Design review of an antibody Fv against a BolA family regulator

The target is a BolA family transcriptional regulator from Alphaproteobacteria.

Target sequence: MNRKAKITNILNENLDLYRCYVSDVSESHKGHSGYVKGEETHFEVFIISNDFENKNRLERHKMVNNFLKNEFLGSLHSITYKLMTVSESKKN

Starting Fv, with each chain numbered sequentially: VH: EVKLEESGGGLVQPGGSMKLSCATSGFTFSLFLMDWVRQSPEKGLEWVAEILLKSAGGATYYAESVKGRFTISRDDSKRRVYLQMNTLRAEDTGIYYCTGLSPTSPSALYWGQGTLVTVSA VL: DVVMTQTPLSLPVSLGNQASISCRSSQSLADSFGNNLFHWYLQKPGQSPKLLIYKVSDRASGVPDRFSGSGSGTDFTLKISRVEAEDLGVYFCSQGLYGYLTFGSGTKLEIK

A model of the two together, with the target as the first chain:
Amino acid sequence: MNRKAKITNILNENLDLYRCYVSDVSESHKGHSGYVKGEETHFEVFIISNDFENKNRLERHKMVNNFLKNEFLGSLHSITYKLMTVSESKKN
Amino acid sequence: EVKLEESGGGLVQPGGSMKLSCATSGFTFSLFLMDWVRQSPEKGLEWVAEILLKSAGGATYYAESVKGRFTISRDDSKRRVYLQMNTLRAEDTGIYYCTGLSPTSPSALYWGQGTLVTVSA
Amino acid sequence: DVVMTQTPLSLPVSLGNQASISCRSSQSLADSFGNNLFHWYLQKPGQSPKLLIYKVSDRASGVPDRFSGSGSGTDFTLKISRVEAEDLGVYFCSQGLYGYLTFGSGTKLEIK
């Protein structure tokens, strides 16, 4: 199972998802620190979930990072997050 | 094979009520958002209602044109979604499609064949 | 609300020729990461809509490579490189990122 799929499964198991988009953006970091050819080292993660209700941005990041902490033990270098409630997503 | 089969449509007078049902198979129903979308010659494809996963509280959302008159519901044990339509109007006439969406899939809507609802005096 | 504007509304084409359909949204469909949650559906006569292209350019399973999608932000295009009789029907664009699902008004592809 590749890292994109593993991250998606972990998030699906730990959050009540409205939307979850996991994007491998490693190739946009080719030639930079942390890039490893053939490995999924850089991700963007967009989650819409009401599990983020009553949590500020820092609390949301900490919550999600905690679910994914074991993925950072390997070649995973960074994740950039966008974390919204369902209500926030519908106001746009 | 993913399968969605709508039923319950027919002819109804303005002010009447009707309940649509959608039987599903071929996917893990509890992991899918379910929607109703209707189609008419005048308005084309028009989103009607959505119900979230039971694990997300089963929250419901409605188009403004049907809010207060229509109720979407789901029965995960039977893998069915329903649309209760009350106080029907002529403009509610159309083909009603049941659709399914996985939150982790990039919006692959699966569509049933549709059931015709005709609201006419 | 997001408004999806399709052009043309009717597209007569000779078999074997290229067809091009445009869709414009009233606001950008790119998320903060630059992803566009924009899709194309085909409704053949007497049938329900079926997913054709998702995420702007990704073909759904079983869709021939003569179909291609492109675009970003507010402007999107569907191209059919060599139209076949089975391609006839109404093409709809859609978005589902923000607010409700919304659809374009449709483009009817028909034989000239």
């Amino acid at each position: 199972m590749n890292r994109k799929a593993k991250i998606t499964n972990i998030l699906n198991e730990n959050l009540d998802l409205y939307r979850c988009y996991v994007s491998d953006v490693s190739e946009s970091h080719k030639g930079h620190s942390g890039y490893v050819k053939g490995e999924e080292t850089h991700f963007e993660v967009f989650i819409i979930s009401n599990d983020f209700e009553n949590k500020n941005r820092l609390e949301r990041h900490k919550m999600v990072n905690n679910f994914l902490k074991n993925e950072f033990l390997g070649s995973l270098h960074s994740i950039t997050y966008k974390l919204m409630t369902v209500s926030e997503s519908k106001k746009n | 094979e993913v399968k969605l089969e709508e039923s319950g449509g027919g002819l109804v007078q303005p002010g009447g009520s009707m309940k649509l049902s959608c039987a599903t198979s071929g996917f893990t129903f509890s992991l899918f958002l379910m929607d109703w979308v209707r189609q008419s010659p005048e308005k084309g494809l028009e989103w009607v209602a959505e119900i979230l996963l039971k694990s997300a509280g089963g929250a419901t959302y409605y188009a403004e044109s049907v809010k207060g008159r229509f109720t979407i519901s789901r029965d995960d044990s039977k893998r069915r979604v329903y649309l209760q339509m009350n106080t029907l109007r002529a403009e509610d006439t159309g083909i009603y499609y049941c659709t399914g969406l996985s939150p982790t899939s990039p919006s692959a809507l699966y569509w049933g064949q549709g059931t015709l609802v005709t609201v006419s005096a | 609300d997001v408004v999806m504007t399709q052009t043309p509304l009717s597209l007569p084409v000779s078999l074997g020729n290229q067809a091009s359909i445009s869709c414009r949204s009233s606001q950008s469909l790119a998320d903060s990461f630059g992803n566009n949650l924009f899709h194309w559906y085909l409704q053949k006569p007497g049938q329900s809509p079926k997913l054709l292209i998702y995420k702007v350019s990704d073909r759904a399973s079983g869709v021939p490579d003569r179909f291609s999608g492109s675009g970003s932000g507010t402007d999107f295009t569907l191209k059919i490189s060599r139209v076949e009789a089975e391609d006839l029907g109404v093409y709809f664009c859609s978005q589902g990122l923000y607010g409700y699902l919304t659809f374009g008004s449709g483009t009817k592809l028909e034989i000239k």

Every structure and binding outcome described here is predicted by computation, not measured.

Trial 1 puts glutamate in place of VH Leu52, glutamine in place of VH Pro103 and tryptophan in place of VL Phe33. The starting design, which is the reference, has no reliable pose, so the old residues have no known partners. Computed binding goes down. The variant's pose is also uncertain, leaving the cause open.

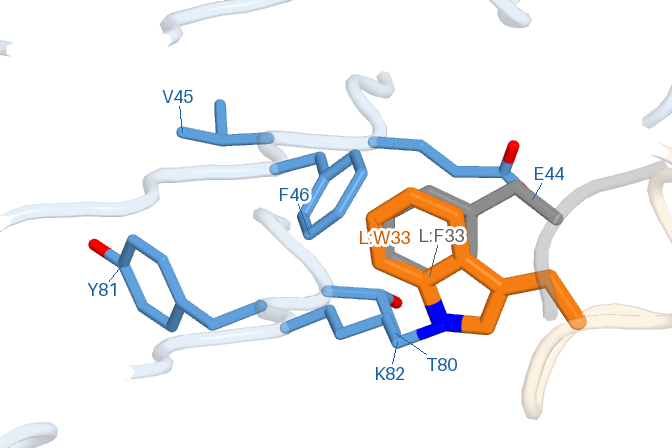
Tryptophan in place of VL Phe33 near target Phe46 and Lys82, with the old side chain gray, the new one orange and target residues blue. The close-ups each come from a single predicted structure, whose polar contacts are dashed; a bond that most other predictions lack is treated as absent in the text.

Trial 2 tests lysine in place of VL Phe33, in CDR-L1. This is expected to reduce affinity, and again there is no dependable pose to explain why.

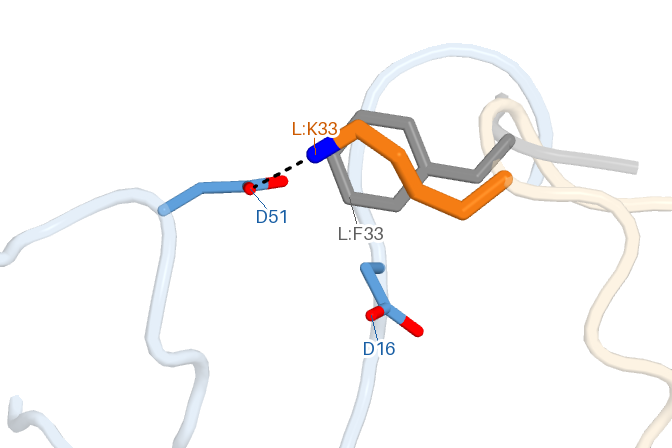
Lysine in place of VL Phe33 with target Asp16 and Asp51, the old binder overlaid on the new pose.

Trial 3 makes three VL substitutions: glycine in place of Phe33, phenylalanine in place of Leu37 and valine in place of Leu97. Computed binding is about unchanged, and the reference stays. VL Phe37 rests against target Arg19, while VL Val97 meets target Phe46 and VL Gly33 grazes it, for no net benefit.

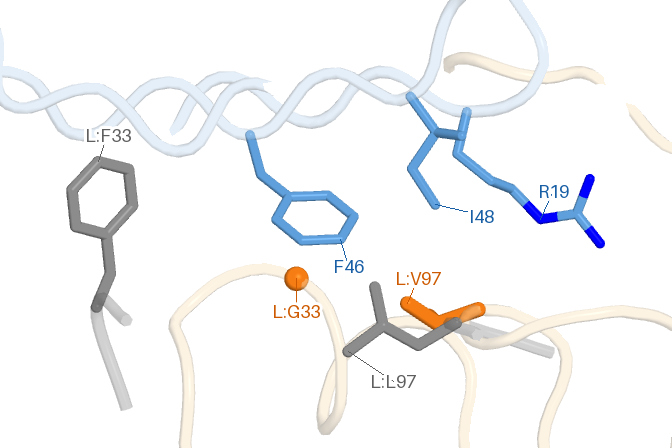
Glycine in place of VL Phe33 and valine in place of VL Leu97 with target Arg19, Phe46 and Ile48, the old binder overlaid on the new pose.

Trial 4 combines tryptophan in place of VH Leu33, valine in place of VH Pro103 and methionine in place of VL Leu97. The variant is expected to be a weaker binder. Its placement is too uncertain to suggest a reason.

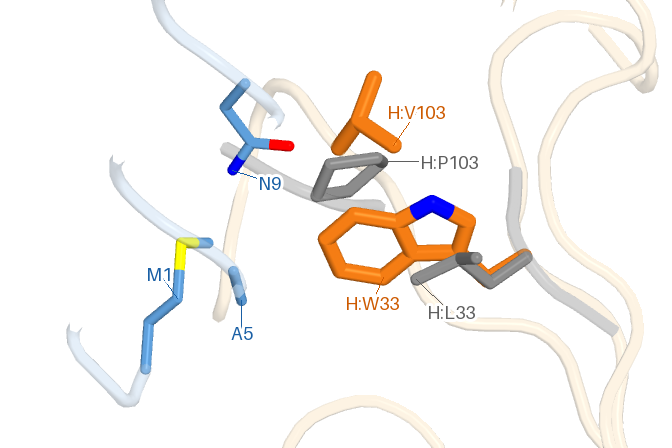
Tryptophan in place of VH Leu33 and valine in place of VH Pro103 with target Met1, Ala5 and Asn9, the old binder overlaid on the new pose.

Trial 5 puts phenylalanine in place of VH Glu50, in CDR-H2. Computed binding goes down, and the pose remains unresolved.

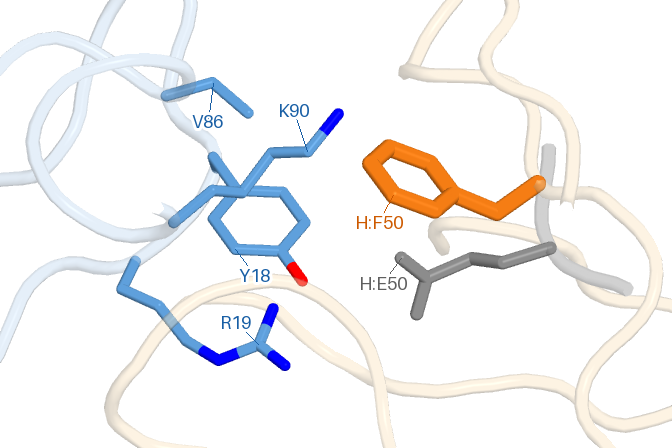
Phenylalanine in place of VH Glu50 with target Tyr18, Arg19 and Lys90.

Trial 6 brings leucine in place of VH Ala56, aspartate in place of VL Gly34 and histidine in place of VL Tyr98, none of which has established contacts. The result is expected to be a much stronger binder and becomes the reference. In the pose that emerges, VH Leu56 lies against target Asp16 and Tyr18, VL Asp34 forms a salt bridge with target Lys82, and VL His98 brushes target Asn92. Added nonpolar surface and a charge pair plausibly anchor the Fv, though their shares cannot be separated.

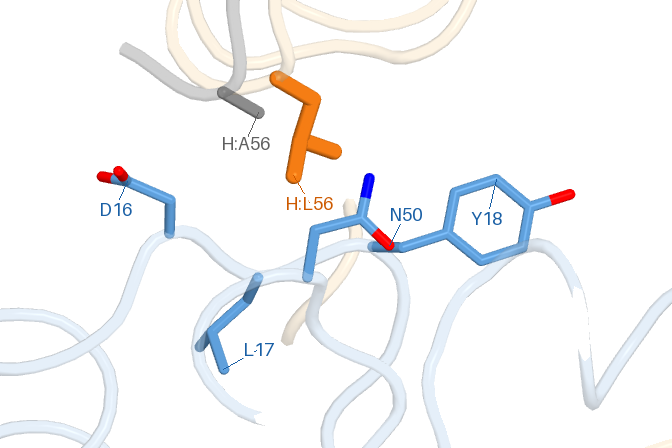
Leucine in place of VH Ala56 with target Asp16, Leu17 and Tyr18.

Trial 7 puts asparagine in place of VH Leu31, a CDR-H1 residue with no consistent target contact. The substitution is expected to enhance affinity and is carried forward. VH Asn31 also stays clear, but CDR-L3 gains contacts: VL His98 hydrogen-bonds to the backbone of target Lys91 and packs against target Asn92, and VL Gly99 pairs backbones with target Ser89. The effect appears indirect, and its mechanism is unclear.

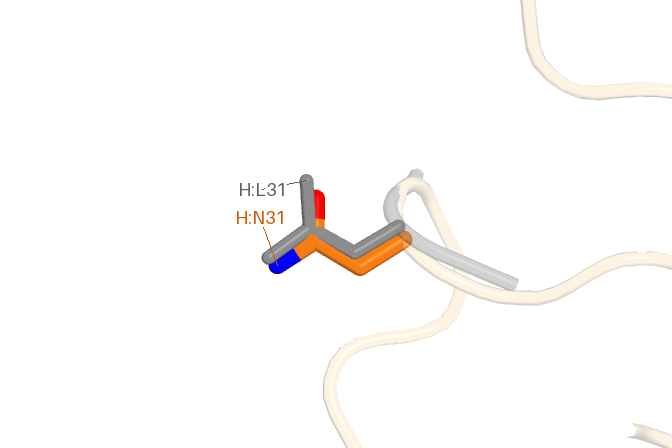
Asparagine in place of VH Leu31, with no target residue near enough to draw.

Trial 8 has phenylalanine in place of VH Leu101, isoleucine in place of VH Pro103 and valine in place of VL Phe33. In CDR-H3, Leu101 leans on target Arg19, while Pro103 touches target Leu17 and makes a backbone hydrogen bond with target Cys20. VL Phe33 covers a strand patch of target Glu44, Val45, Phe46, Thr80, Tyr81 and Lys82. Computed binding goes down. VL Val33 reaches only target Phe46, and VH Phe101 hardly meets target Arg19. VH Ile103 keeps the old contacts and adds target Tyr18, but VH Thr104 leaves target Asn12. Lost aromatic coverage is a likely contributor, though it is not isolated.

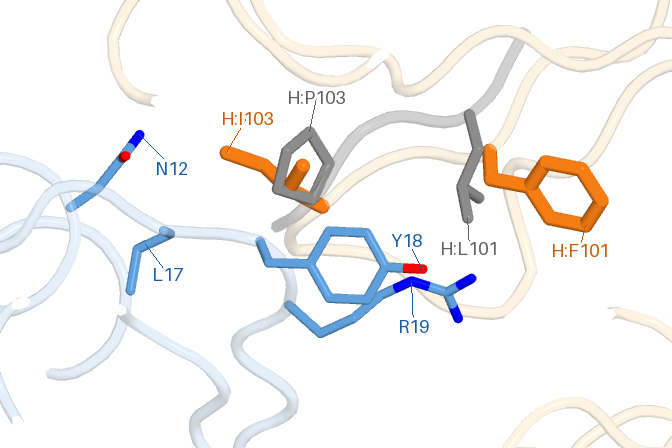
Isoleucine in place of VH Pro103 and phenylalanine in place of VH Leu101 with target Leu17, Tyr18 and Arg19.

Trial 9 uses isoleucine in place of VH Glu50, tyrosine in place of VL Asp34 and leucine in place of VL His98. The old side chains all make polar contacts with the target: Glu50 a hydrogen bond to Tyr18 and a salt bridge with Lys90, Asp34 its bridge with Lys82, and His98 hydrogen bonds to Lys91 and Asn92. This set is expected to reduce affinity sharply. All those bonds disappear. VH Ile50 only skims target Tyr18, VL Tyr34 packs against target Phe46 and Lys82, and VL Leu98 merely rests on its old partners. Packing apparently cannot replace the polar pairings.

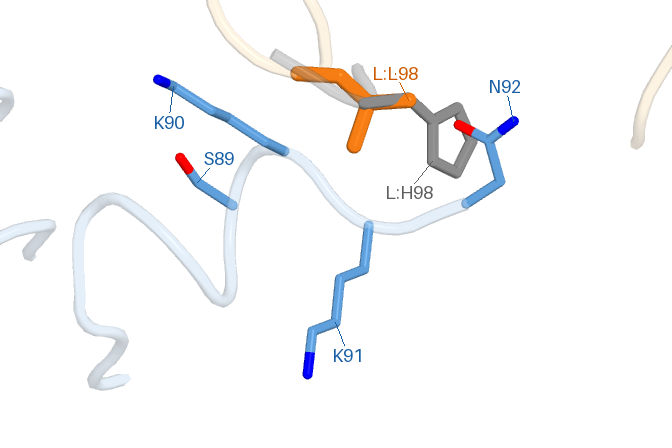
Leucine in place of VL His98 with target Ser89, Lys90, Lys91 and Asn92.

Trial 10 joins proline in place of VH Leu56, phenylalanine in place of VH Pro103 and phenylalanine in place of VL Leu37. On the target, these residues touch Asp16 and Tyr18, Leu17 and Cys20, and Tyr21 and Phe46, respectively. The variant is expected to be a far weaker binder. Both phenylalanines retain those partners, and VH Phe103 adds target Asn12, which VH Thr104 loses. VH Pro56 loses its hold, and VH Ser55 leaves target Asp16. Proline may distort CDR-H2, although the other substitutions could share the blame.

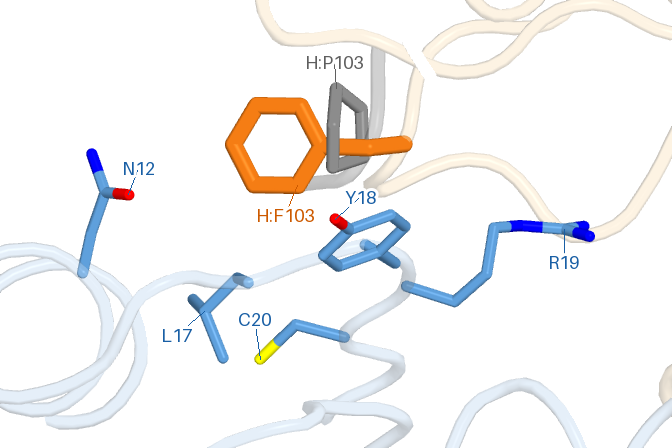
Phenylalanine in place of VH Pro103 with target Asn12, Leu17 and Cys20.

Trial 11 tests glutamate in place of VH Leu101, which rests on target Arg19. Computed binding holds about level, and the reference stays. VH Glu101 forms a salt bridge with that arginine, while VL Leu37 loses target Phe46. The bridge may only repay the lost packing and the cost of desolvating the charges.

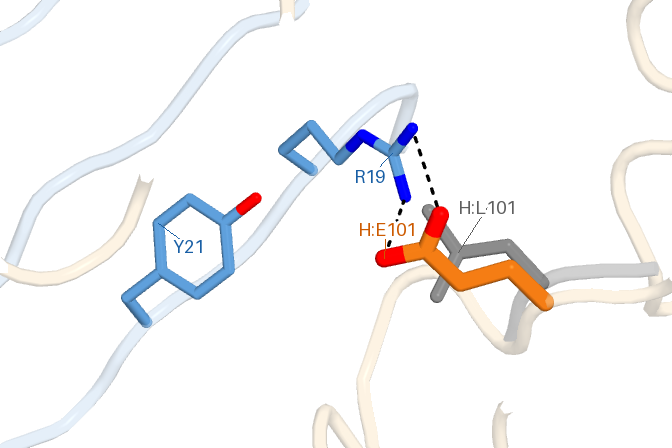
Glutamate in place of VH Leu101 with target Arg19 and Tyr21.

Trial 12 revisits tryptophan in place of VL Phe33, now alone and with the old ring seated on the target's strand patch. The substitution is expected to reduce affinity. Tryptophan covers the same residues, and VL Asn36 gains target Phe46. However, VL Ser32 loses its hydrogen bond to target Glu44, VL Asp34 its bridge with target Lys82, and VL Leu37 its contact with target Tyr21. The larger ring probably displaces its neighbors.

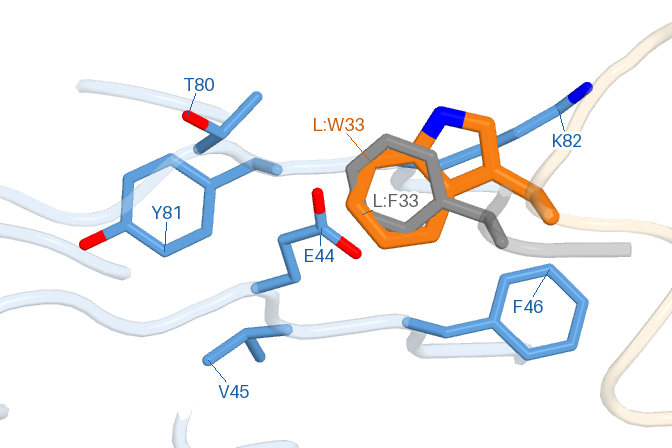
Tryptophan in place of VL Phe33 with target Glu44, Phe46 and Lys82.

Trial 13 restores tyrosine in place of VL His98, which bonds to target Lys91 and Asn92. Affinity is expected to stay about the same, and histidine is kept. VL Tyr98 instead hydrogen-bonds through its backbone to target Lys90, while VL Gly99 loses its bonds to target Ser89 and Lys90. Histidine thus seems dispensable, suggesting that the gain in trial 6 owes more to the other substitutions.

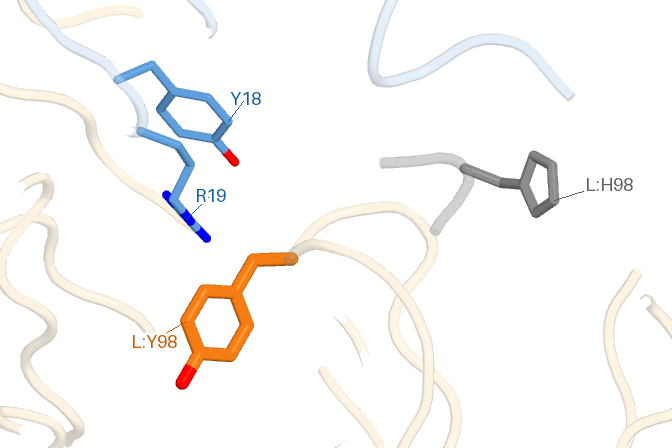
Tyrosine in place of VL His98 with target Tyr18 and Arg19, the old binder overlaid on the new pose.

Trial 14 places methionine in place of VH Glu50, the partner of target Tyr18 and Lys90. Computed binding goes down steeply. VH Met50 makes neither the hydrogen bond nor the salt bridge and scarcely reaches the tyrosine. VH Ser55 also loses target Asp16, and VL His98 its bond to target Lys91. Together with the phenylalanine and isoleucine results, this suggests that the position needs its carboxylate.

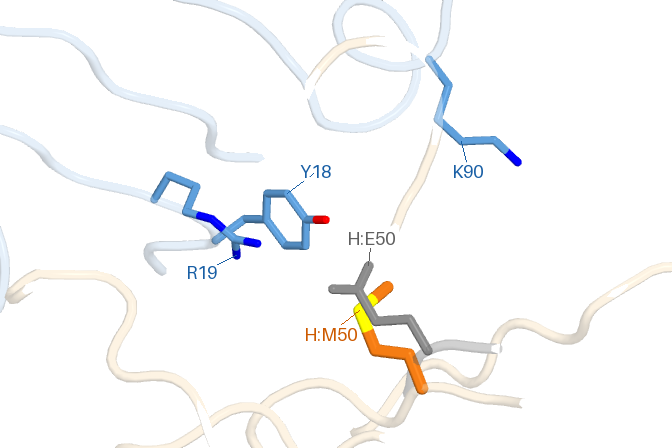
Methionine in place of VH Glu50 with target Tyr18, Arg19 and Lys90.

Trial 15 puts tyrosine in place of VH Gly58, a CDR-H2 residue without lasting target contact. The variant is expected to be a stronger binder and becomes the reference. VH Tyr58 makes no regular contact either, so the interface does not explain the gain; replacing glycine may stiffen the loop.

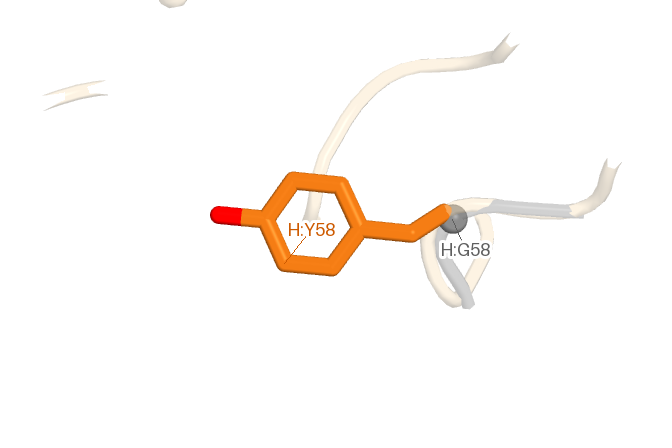
Tyrosine in place of VH Gly58, with no target residue near enough to draw.

The best design is that of trial 15, carrying VH Asn31, Leu56 and Tyr58 with VL Asp34 and His98. It has a confidently predicted interface and is expected to be a far stronger binder than the start.

Final Fv: VH: EVKLEESGGGLVQPGGSMKLSCATSGFTFSNFLMDWVRQSPEKGLEWVAEILLKSLGYATYYAESVKGRFTISRDDSKRRVYLQMNTLRAEDTGIYYCTGLSPTSPSALYWGQGTLVTVSA VL: DVVMTQTPLSLPVSLGNQASISCRSSQSLADSFDNNLFHWYLQKPGQSPKLLIYKVSDRASGVPDRFSGSGSGTDFTLKISRVEAEDLGVYFCSQGLHGYLTFGSGTKLEIK

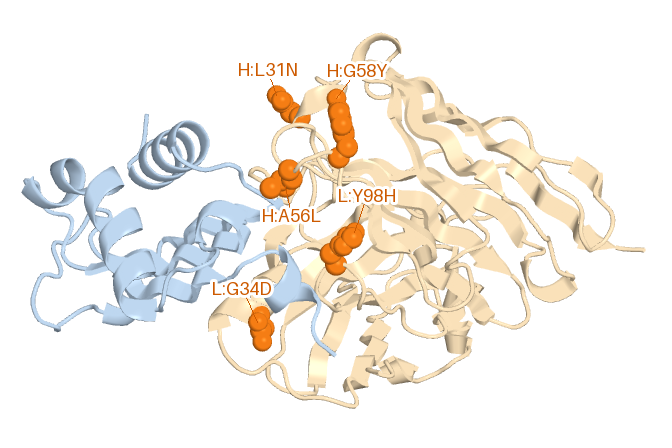
The final complex, with the target pale blue, the binder pale orange and side chains that differ from the start as orange spheres.

The predictions favor a binder that surrounds target Tyr18 with glutamate at VH 50 and leucines at VH 33, 52 and 56. The glutamate's hydrogen bond to that tyrosine persists in the final model, whereas its bridge with target Lys90 does not. They also favor phenylalanine at VL 33 on the strand patch around target Phe46, flanked by VL Ser32 bonding to target Glu44 and by VL Asp31 and Asp34 pairing with target Lys82. CDR-H3 supplies a backbone bond to target Cys20, and CDR-L3 holds the target's C-terminal end.

There is latitude at VH 101, for leucine or glutamate, and at VL 98, for histidine or tyrosine. Asparagine at VH 31 and tyrosine at VH 58 are favored despite lying outside the contact surface. The predictions argue against nonpolar residues at VH 50 and against tryptophan or lysine at VL 33. Less certainly, because these substitutions come only in combinations, they also discourage valine at VL 33, proline at VH 56 and replacing VL Asp34 or VH Pro103.